Side-chain replacements in a nanobody modelled against a putative bacterial antitoxin

The starting design was a nanobody (VHH) modelled with all three CDR loops against a helical face of the putative antitoxin component of a bacterial toxin-antitoxin system. The structures and binding outcomes described here are computer predictions, not measurements.

Target sequence: MTAEMQALISYRVEQADEALDSAQSLLERGNYRSVVNRAYYAMFYVVLALLAPMKQQTSRHAWVMTLFDRDFVKMGVFGKDFSRWLHEAFNLRQRSDYQELFTVPVEDAQTVLEHAQQFVAGVKTHITSQLSTSDAGD

Starting nanobody sequence: EVQLVESGGGLVQTGDSLRLSCAASGSDFGLMTMAWFRQAPGKQRELVARVFFLGRKVYADFAKVRFTISRDTAKQTVYLQMSSLRPEDTAVYYCAVKWLGRSYWGQGTQVTVSS

Folding the sequences together gives this model.
Amino acid sequence: MTAEMQALISYRVEQADEALDSAQSLLERGNYRSVVNRAYYAMFYVVLALLAPMKQQTSRHAWVMTLFDRDFVKMGVFGKDFSRWLHEAFNLRQRSDYQELFTVPVEDAQTVLEHAQQFVAGVKTHITSQLSTSDAGD
Amino acid sequence: EVQLVESGGGLVQTGDSLRLSCAASGSDFGLMTMAWFRQAPGKQRELVARVFFLGRKVYADFAKVRFTISRDTAKQTVYLQMSSLRPEDTAVYYCAVKWLGRSYWGQGTQVTVSS
Repeated sequence: MTAEMQALISYRVEQADEALDSAQSLLERGNYRSVVNRAYYAMFYVVLALLAPMKQQTSRHAWVMTLFDRDFVKMGVFGKDFSRWLHEAFNLRQRSDYQELFTVPVEDAQTVLEHAQQFVAGVKTHITSQLSTSDAGD
Repeated sequence: EVQLVESGGGLVQTGDSLRLSCAASGSDFGLMTMAWFRQAPGKQRELVARVFFLGRKVYADFAKVRFTISRDTAKQTVYLQMSSLRPEDTAVYYCAVKWLGRSYWGQGTQVTVSS
């Protein structure tokens, strides 16, 4: 793995961690629409970190979710819950960003944040295992 | 929930070295971002050093040459090695962790550097 690739993976994971920090702060302030936005982006950024070694440098949301489902969920790396959480967060974020009268109940904001936390932790665990495997002699 | 316990502070002379330790609770230690902060009397708390999840390190300008952050995942401990200590390094040093969107702080350990 190149130093550039490792730096990109690190940057994307740091973005995901920062998004979770923001989501937690927004939850405490009662800004539930923004919690959904930040929680979704936390999952999105950590998937970008996951995809970086595969040289799939896209920021198109639908394609990122397709690659995650195809190359990780269907291959058994992650369970179906991770796919469901990512897609549910994407859909809820779309509604909260574009439907002016849509409101996000606190319970939904809490749930999406909890899912994002588990998702980010699970993907970080996988990234750690892949980096350890690839350190030998490359 | 993360609990942090700092140790290793004390009274030392100018030019001495100290190693601060911070023991962290929880099985997810290797996934956390960890940092040392310090606060001198009458001053704002300031970052000393941070180590990110994948090992990237950031140092404040005053710490860049003289201080080293490190961690030992097996011992669930983050360290701050301080060398060539000066009176202006006198402060309470705090361990901090960011985990799942929350910040956790230790109680602090006093470092006093006499001239």

Residues are numbered sequentially along each chain, not by an antibody scheme. In CDR1, Leu31 lay against target Lys124 and hydrogen-bonded to it through its backbone. In CDR2, Phe52 met target Glu14, Phe53 met target Val13 and Lys124, Leu54 met target Ile9, Ser10 and Leu131, and Arg56 formed a salt bridge with target Glu14. In CDR3, Lys98 paired with target Asp21, Trp99 rested on target Ala121, Leu100 contacted target Gln117 with a backbone hydrogen bond, and Arg102 touched target Gln24. Each candidate was made from, and compared with, the best design so far, called the incumbent.

The first candidate, G30E/M32K/K98R, was predicted to bind better than the start. In CDR3, Arg98 kept the salt bridge to target Asp21 and also lay against that residue, plausibly helped by its longer reach and broad guanidinium group. CDR1 positions 30 and 32 made no lasting contact before or after. Elsewhere, binder Phe53 gained target Ile127 and Thr128, while binder Leu54 lost target Ser10. No replacement could be credited alone, and all three were carried forward.

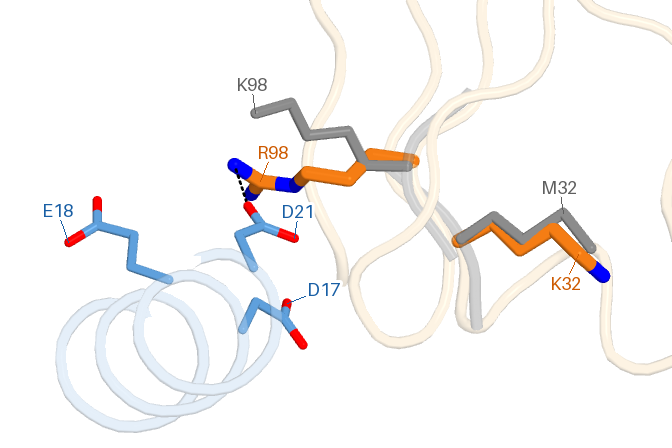
K98R and M32K near target Asp17, Glu18 and Asp21, with old side chains gray, new ones orange and target residues blue. Each close-up shows one of several predicted models, with close polar atoms joined by dashes; the text goes by what most predictions agree on, which may be fewer bonds.

With L54V/L100V/R102K, the modelled interaction became far weaker, and the nanobody could not be placed reliably. Binder Leu54 had reached target Leu131, and binder Leu100 had lain against target Gln117. Valine is shorter and branches close to the backbone, so it may have fallen short at either site. Binder Arg102 had only grazed target Asp21 and Gln24.

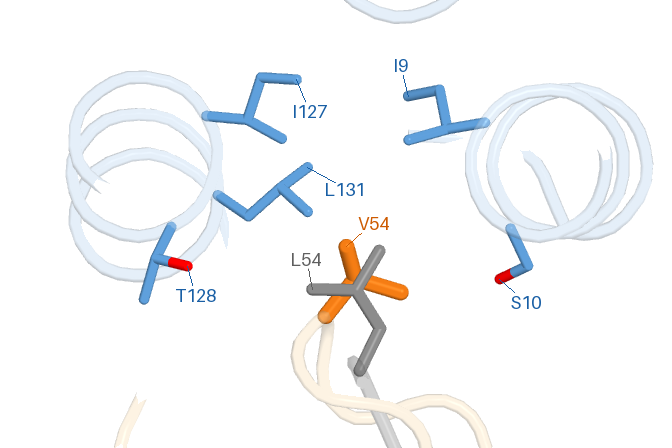
L54V with target Ile9, Ser10, Ile127, Thr128 and Leu131.

R56Y/R98H/L100Q was predicted to be very harmful, leaving no dependable binding geometry. It removed the arginines that paired with target Glu14 and Asp21, and made the side chain next to target Gln117 polar. Tyrosine is neutral and histidine mostly so, which suggested that this acidic stretch had lost its countercharge.

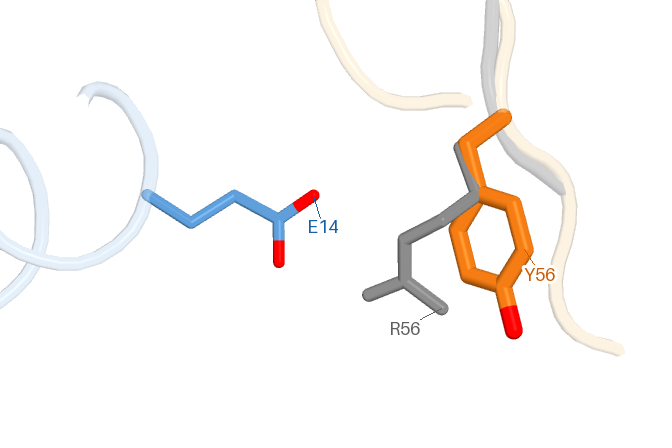
R56Y beside target Glu14, with the variant laid onto the incumbent's pose.

The CDR2 pair G55D/R56V was predicted to improve binding. Val56 gave up the salt bridge to target Glu14 and settled against target Ser10, while Asp55 found no regular partner. Binder Phe53 gained a backbone hydrogen bond to target Ser10, and binder Leu54 gained contact with target Gln6 and Ile9. A compact residue at 56 may have let the loop sit closer, although the pair was not separated. This became the incumbent, and in it binder Arg98 bridged to target Glu14 as well as Asp21, so the glutamate still had a partner.

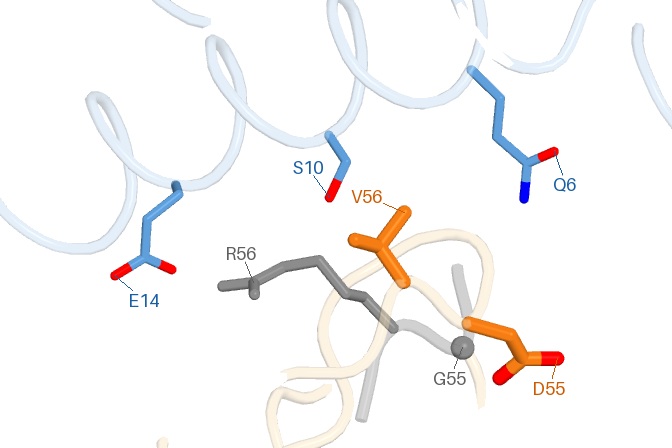
R56V and G55D with target Gln6, Ser10 and Glu14.

Predicted binding fell sharply with T33L/R98P/R102H, for which no trustworthy pose emerged. Binder Thr33 had only brushed target Glu14 and Asp17, and binder Arg102 was similarly peripheral. Binder Arg98, however, had supplied the salt bridges and lain against target Asp17 and Asp21. Proline carries no charge and constrains the backbone, making it the likeliest cause.

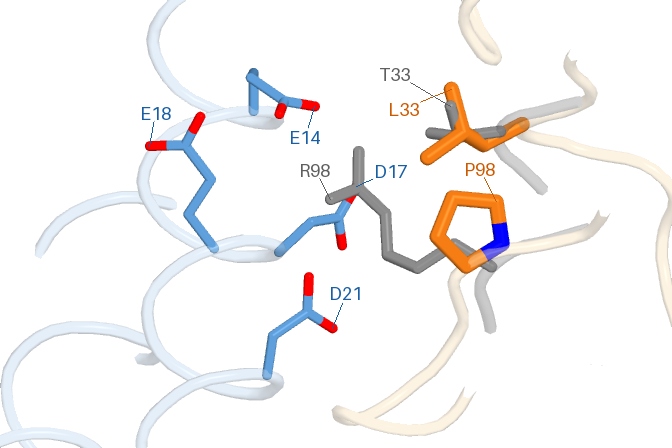
R98P and T33L near target Glu14, Asp17, Glu18 and Asp21, with the variant laid onto the incumbent's pose.

F52H/F53D was also predicted to bind far worse, and its placement was uncertain. Binder Phe52 had covered target Glu14, while binder Phe53 had sat among target Ile9, Val13, Lys124, Ile127 and Thr128. A short, charged aspartate would probably leave that largely nonpolar patch unfilled and be costly to bury.

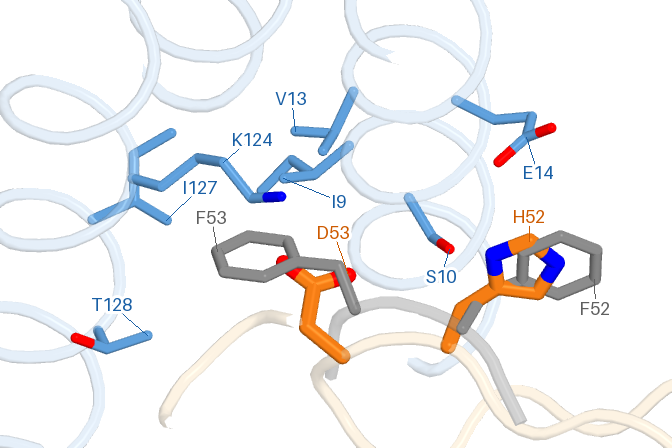
F53D and F52H near target Val13, Glu14, Lys124, Ile127 and Thr128, with the variant laid onto the incumbent's pose.

For T33R/F52H, the modelled interaction was much weaker, though a pose was retained. Arg33 in CDR1 formed a new salt bridge with target Glu14, and His52 touched that glutamate as phenylalanine had. Meanwhile, binder Arg98 lost its bridge to the same residue, and binder Leu31 lost target Thr125. The new arginine may merely have displaced an existing partner, and histidine may have been a poorer cover than phenylalanine.

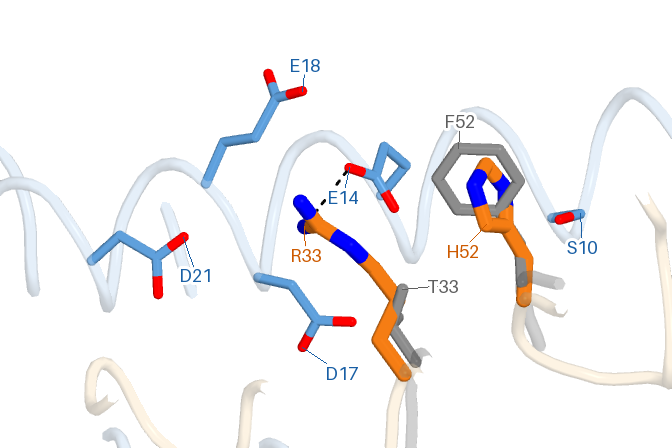
T33R and F52H with target Ser10, Glu14, Asp17, Glu18 and Asp21.

The CDR3 candidate R98K/G101N was predicted to be strongly harmful and gave no reliable pose. Lysine kept the charge at 98 but may not have spanned target Glu14 and Asp21 as arginine did. Because the starting design had docked with lysine there, the other replacement also deserved suspicion. Binder Gly101 lay just at the edge of target Leu20, Asp21 and Gln24, where a side chain might crowd the helix or alter the loop's turn.

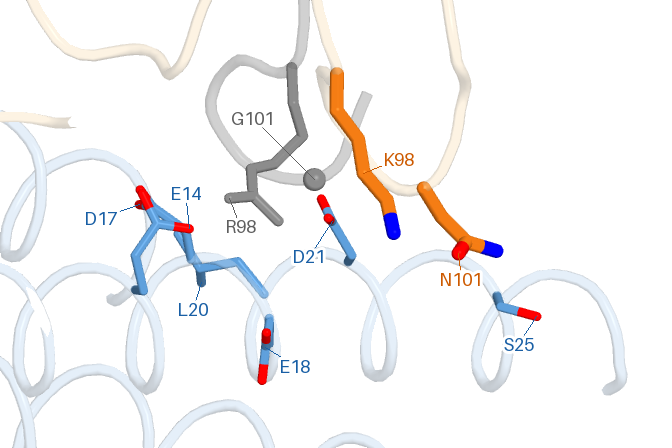
R98K and G101N near target Glu14, Asp17, Leu20 and Asp21.

F53I/L54G/G101K weakened the modelled interaction greatly, and no clear docking arrangement remained. Isoleucine kept position 53 hydrophobic but lacked the flat ring that had reached from target Ile9 to Thr128. Glycine at 54 removed the side chain that had met target Gln6, Ile9 and Leu131. Thinner CDR2 packing was a plausible explanation, with the bulk added at binder position 101 as another.

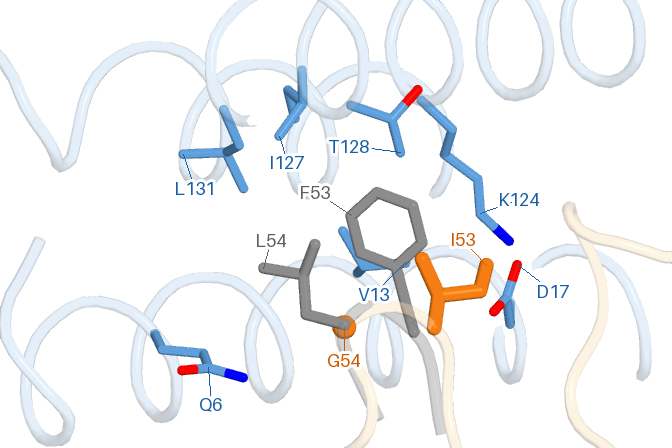
F53I and L54G near target Gln6, Val13, Ile127, Thr128 and Leu131, with the variant laid onto the incumbent's pose.

F53Y/V56S was predicted to bind much worse, while still adopting a pose. Tyr53 made new hydrogen bonds to target Thr128 and the backbone of target Lys124, but no longer packed against target Ile9, Ile127 or Thr128. Ser56 only skimmed target Ser10 and Glu14. Binder Glu30 gained contact with target Thr128, and binder Arg98 lost its bridge to target Glu14. The added hydrogen bonds apparently did not repay the lost packing and charge pairing.

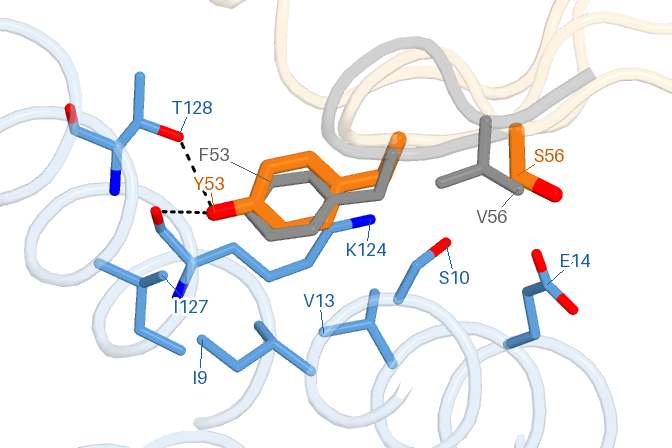
F53Y and V56S with target Ile9, Ser10, Val13, Lys124, Ile127 and Thr128.

A large loss of predicted binding followed W99S/G101K/R102E, which could not be docked with confidence. Serine removed the broad ring that had covered target Ala121, a small residue that leaves room for a large partner. Glutamate at 102 brought negative charge near target Asp21, and lysine again replaced the CDR3 glycine. Any of these could have contributed.

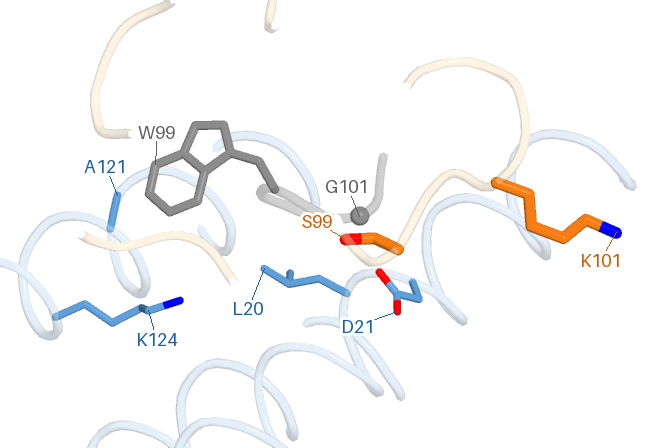
G101K and W99S near target Leu20, Asp21, Ala121 and Lys124, with the variant laid onto the incumbent's pose.

L31E/V56L/G101K was predicted to be highly harmful, with no settled pose. Binder Leu31 had lain along target Lys124 and Thr125. Glutamate might in principle pair with that lysine, but would offer less nonpolar surface to its long stem. Leucine at 56 added bulk beside target Ser10, and the recurring G101K prevented either replacement from being judged alone.

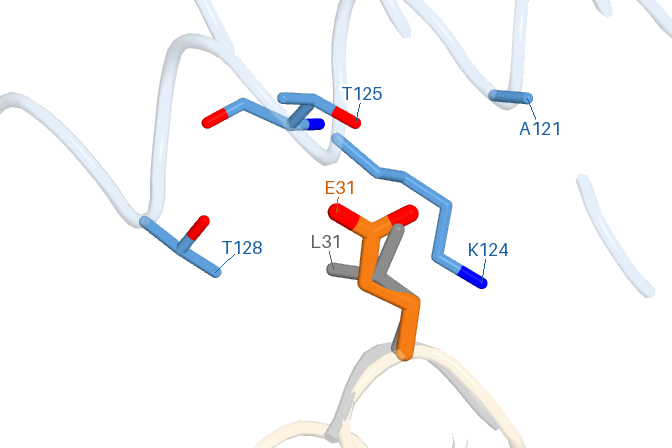
L31E near target Ala121, Lys124, Thr125 and Thr128, with the variant laid onto the incumbent's pose.

The modelled interaction for L31I/L100R was far weaker, and the binder's position was unresolved. The original leucines had combined side-chain packing with backbone hydrogen bonds, to target Lys124 and Gln117 respectively. Isoleucine's earlier branch or arginine's length and charge may have disturbed that close approach, but the contacts did not show which mattered.

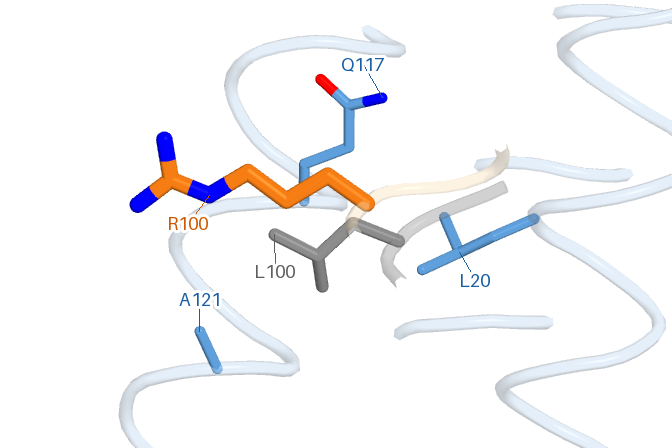
L100R near target Leu20, Gln117 and Ala121, with the variant laid onto the incumbent's pose.

V58S/R102H was predicted to be helpful. Whereas binder Arg102 had hardly reached target Asp21 and Gln24, His102 lay against Gln24 and hydrogen-bonded to it. A compact polar ring suits a neutral amide and probably explained the gain, since CDR2 position 58 had no stable contact as valine or serine. This also suggested that histidine had not been the problem in T33L/R98P/R102H. Both replacements entered the incumbent.

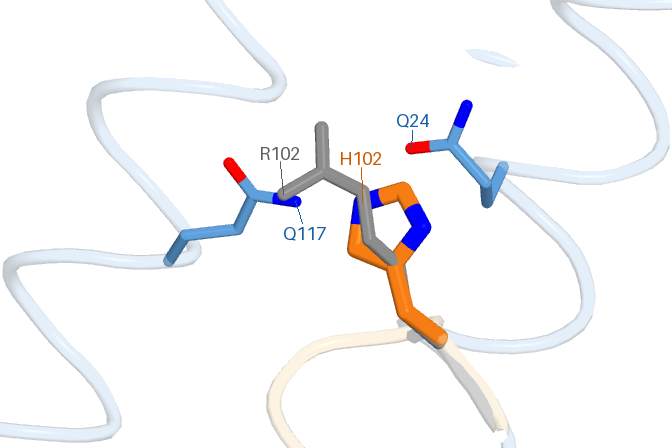
R102H with target Gln24 and Gln117.

L54F/L100H/G101R was predicted to bind far worse and yielded no convincing pose. Phenylalanine may have been too bulky for the space binder Leu54 filled among target Gln6, Ile9 and Leu131. Histidine changed the surface presented to target Gln117, and arginine placed a long side chain where the CDR3 glycine had been. Their effects could not be separated.

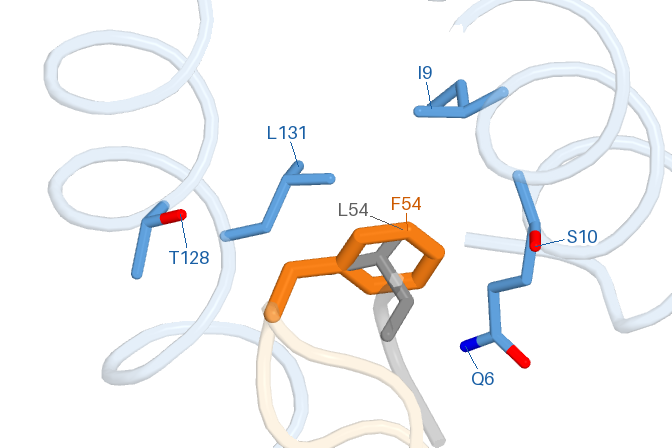
L54F with target Gln6, Ile9, Ser10, Thr128 and Leu131.

The best design overall combined G30E/M32K/G55D/R56V/V58S/K98R/R102H. It was predicted to bind far better than the start, with a confidently modelled interface.

Final nanobody sequence: EVQLVESGGGLVQTGDSLRLSCAASGSDFELKTMAWFRQAPGKQRELVARVFFLDVKSYADFAKVRFTISRDTAKQTVYLQMSSLRPEDTAVYYCAVRWLGHSYWGQGTQVTVSS

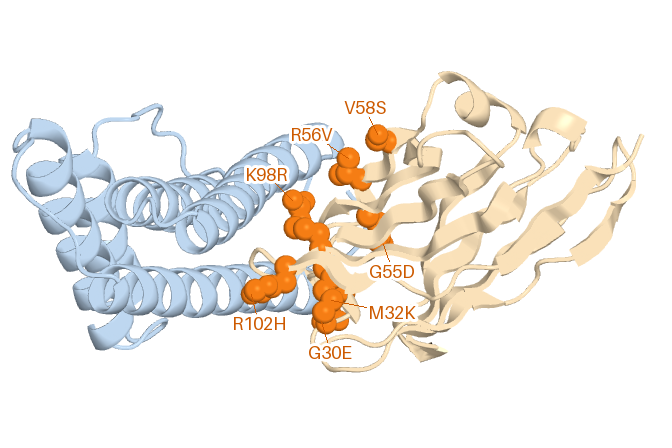
The final complex, with the target pale blue, the binder pale orange and side chains that differ from the start shown as orange spheres.

The predictions favored a binder that covered the target's nonpolar patch and supplied positive charge to its acidic stretch. In CDR2, that meant Phe53 against target Val13, Lys124, Ile127 and Thr128, Leu54 against target Gln6, Ile9 and Leu131, Phe52 over target Glu14, and a compact valine at 56 beside target Ser10. In CDR3, they favored Arg98 spanning target Glu14 and Asp21, a large ring at 99 over target Ala121, and histidine at 102 for target Gln24. Binder Leu31 and Leu100 completed the interface through packing and backbone hydrogen bonds to target Lys124 and Gln117.

The predictions argued against polar or smaller residues at binder position 53, resizing Leu54, replacing Arg98, Trp99, Leu31 or Leu100, and adding any side chain at Gly101. These cautions came from combined replacements and so remain inferences for each position. An extra salt bridge or hydrogen bond was not favored when it came with the loss of existing contacts.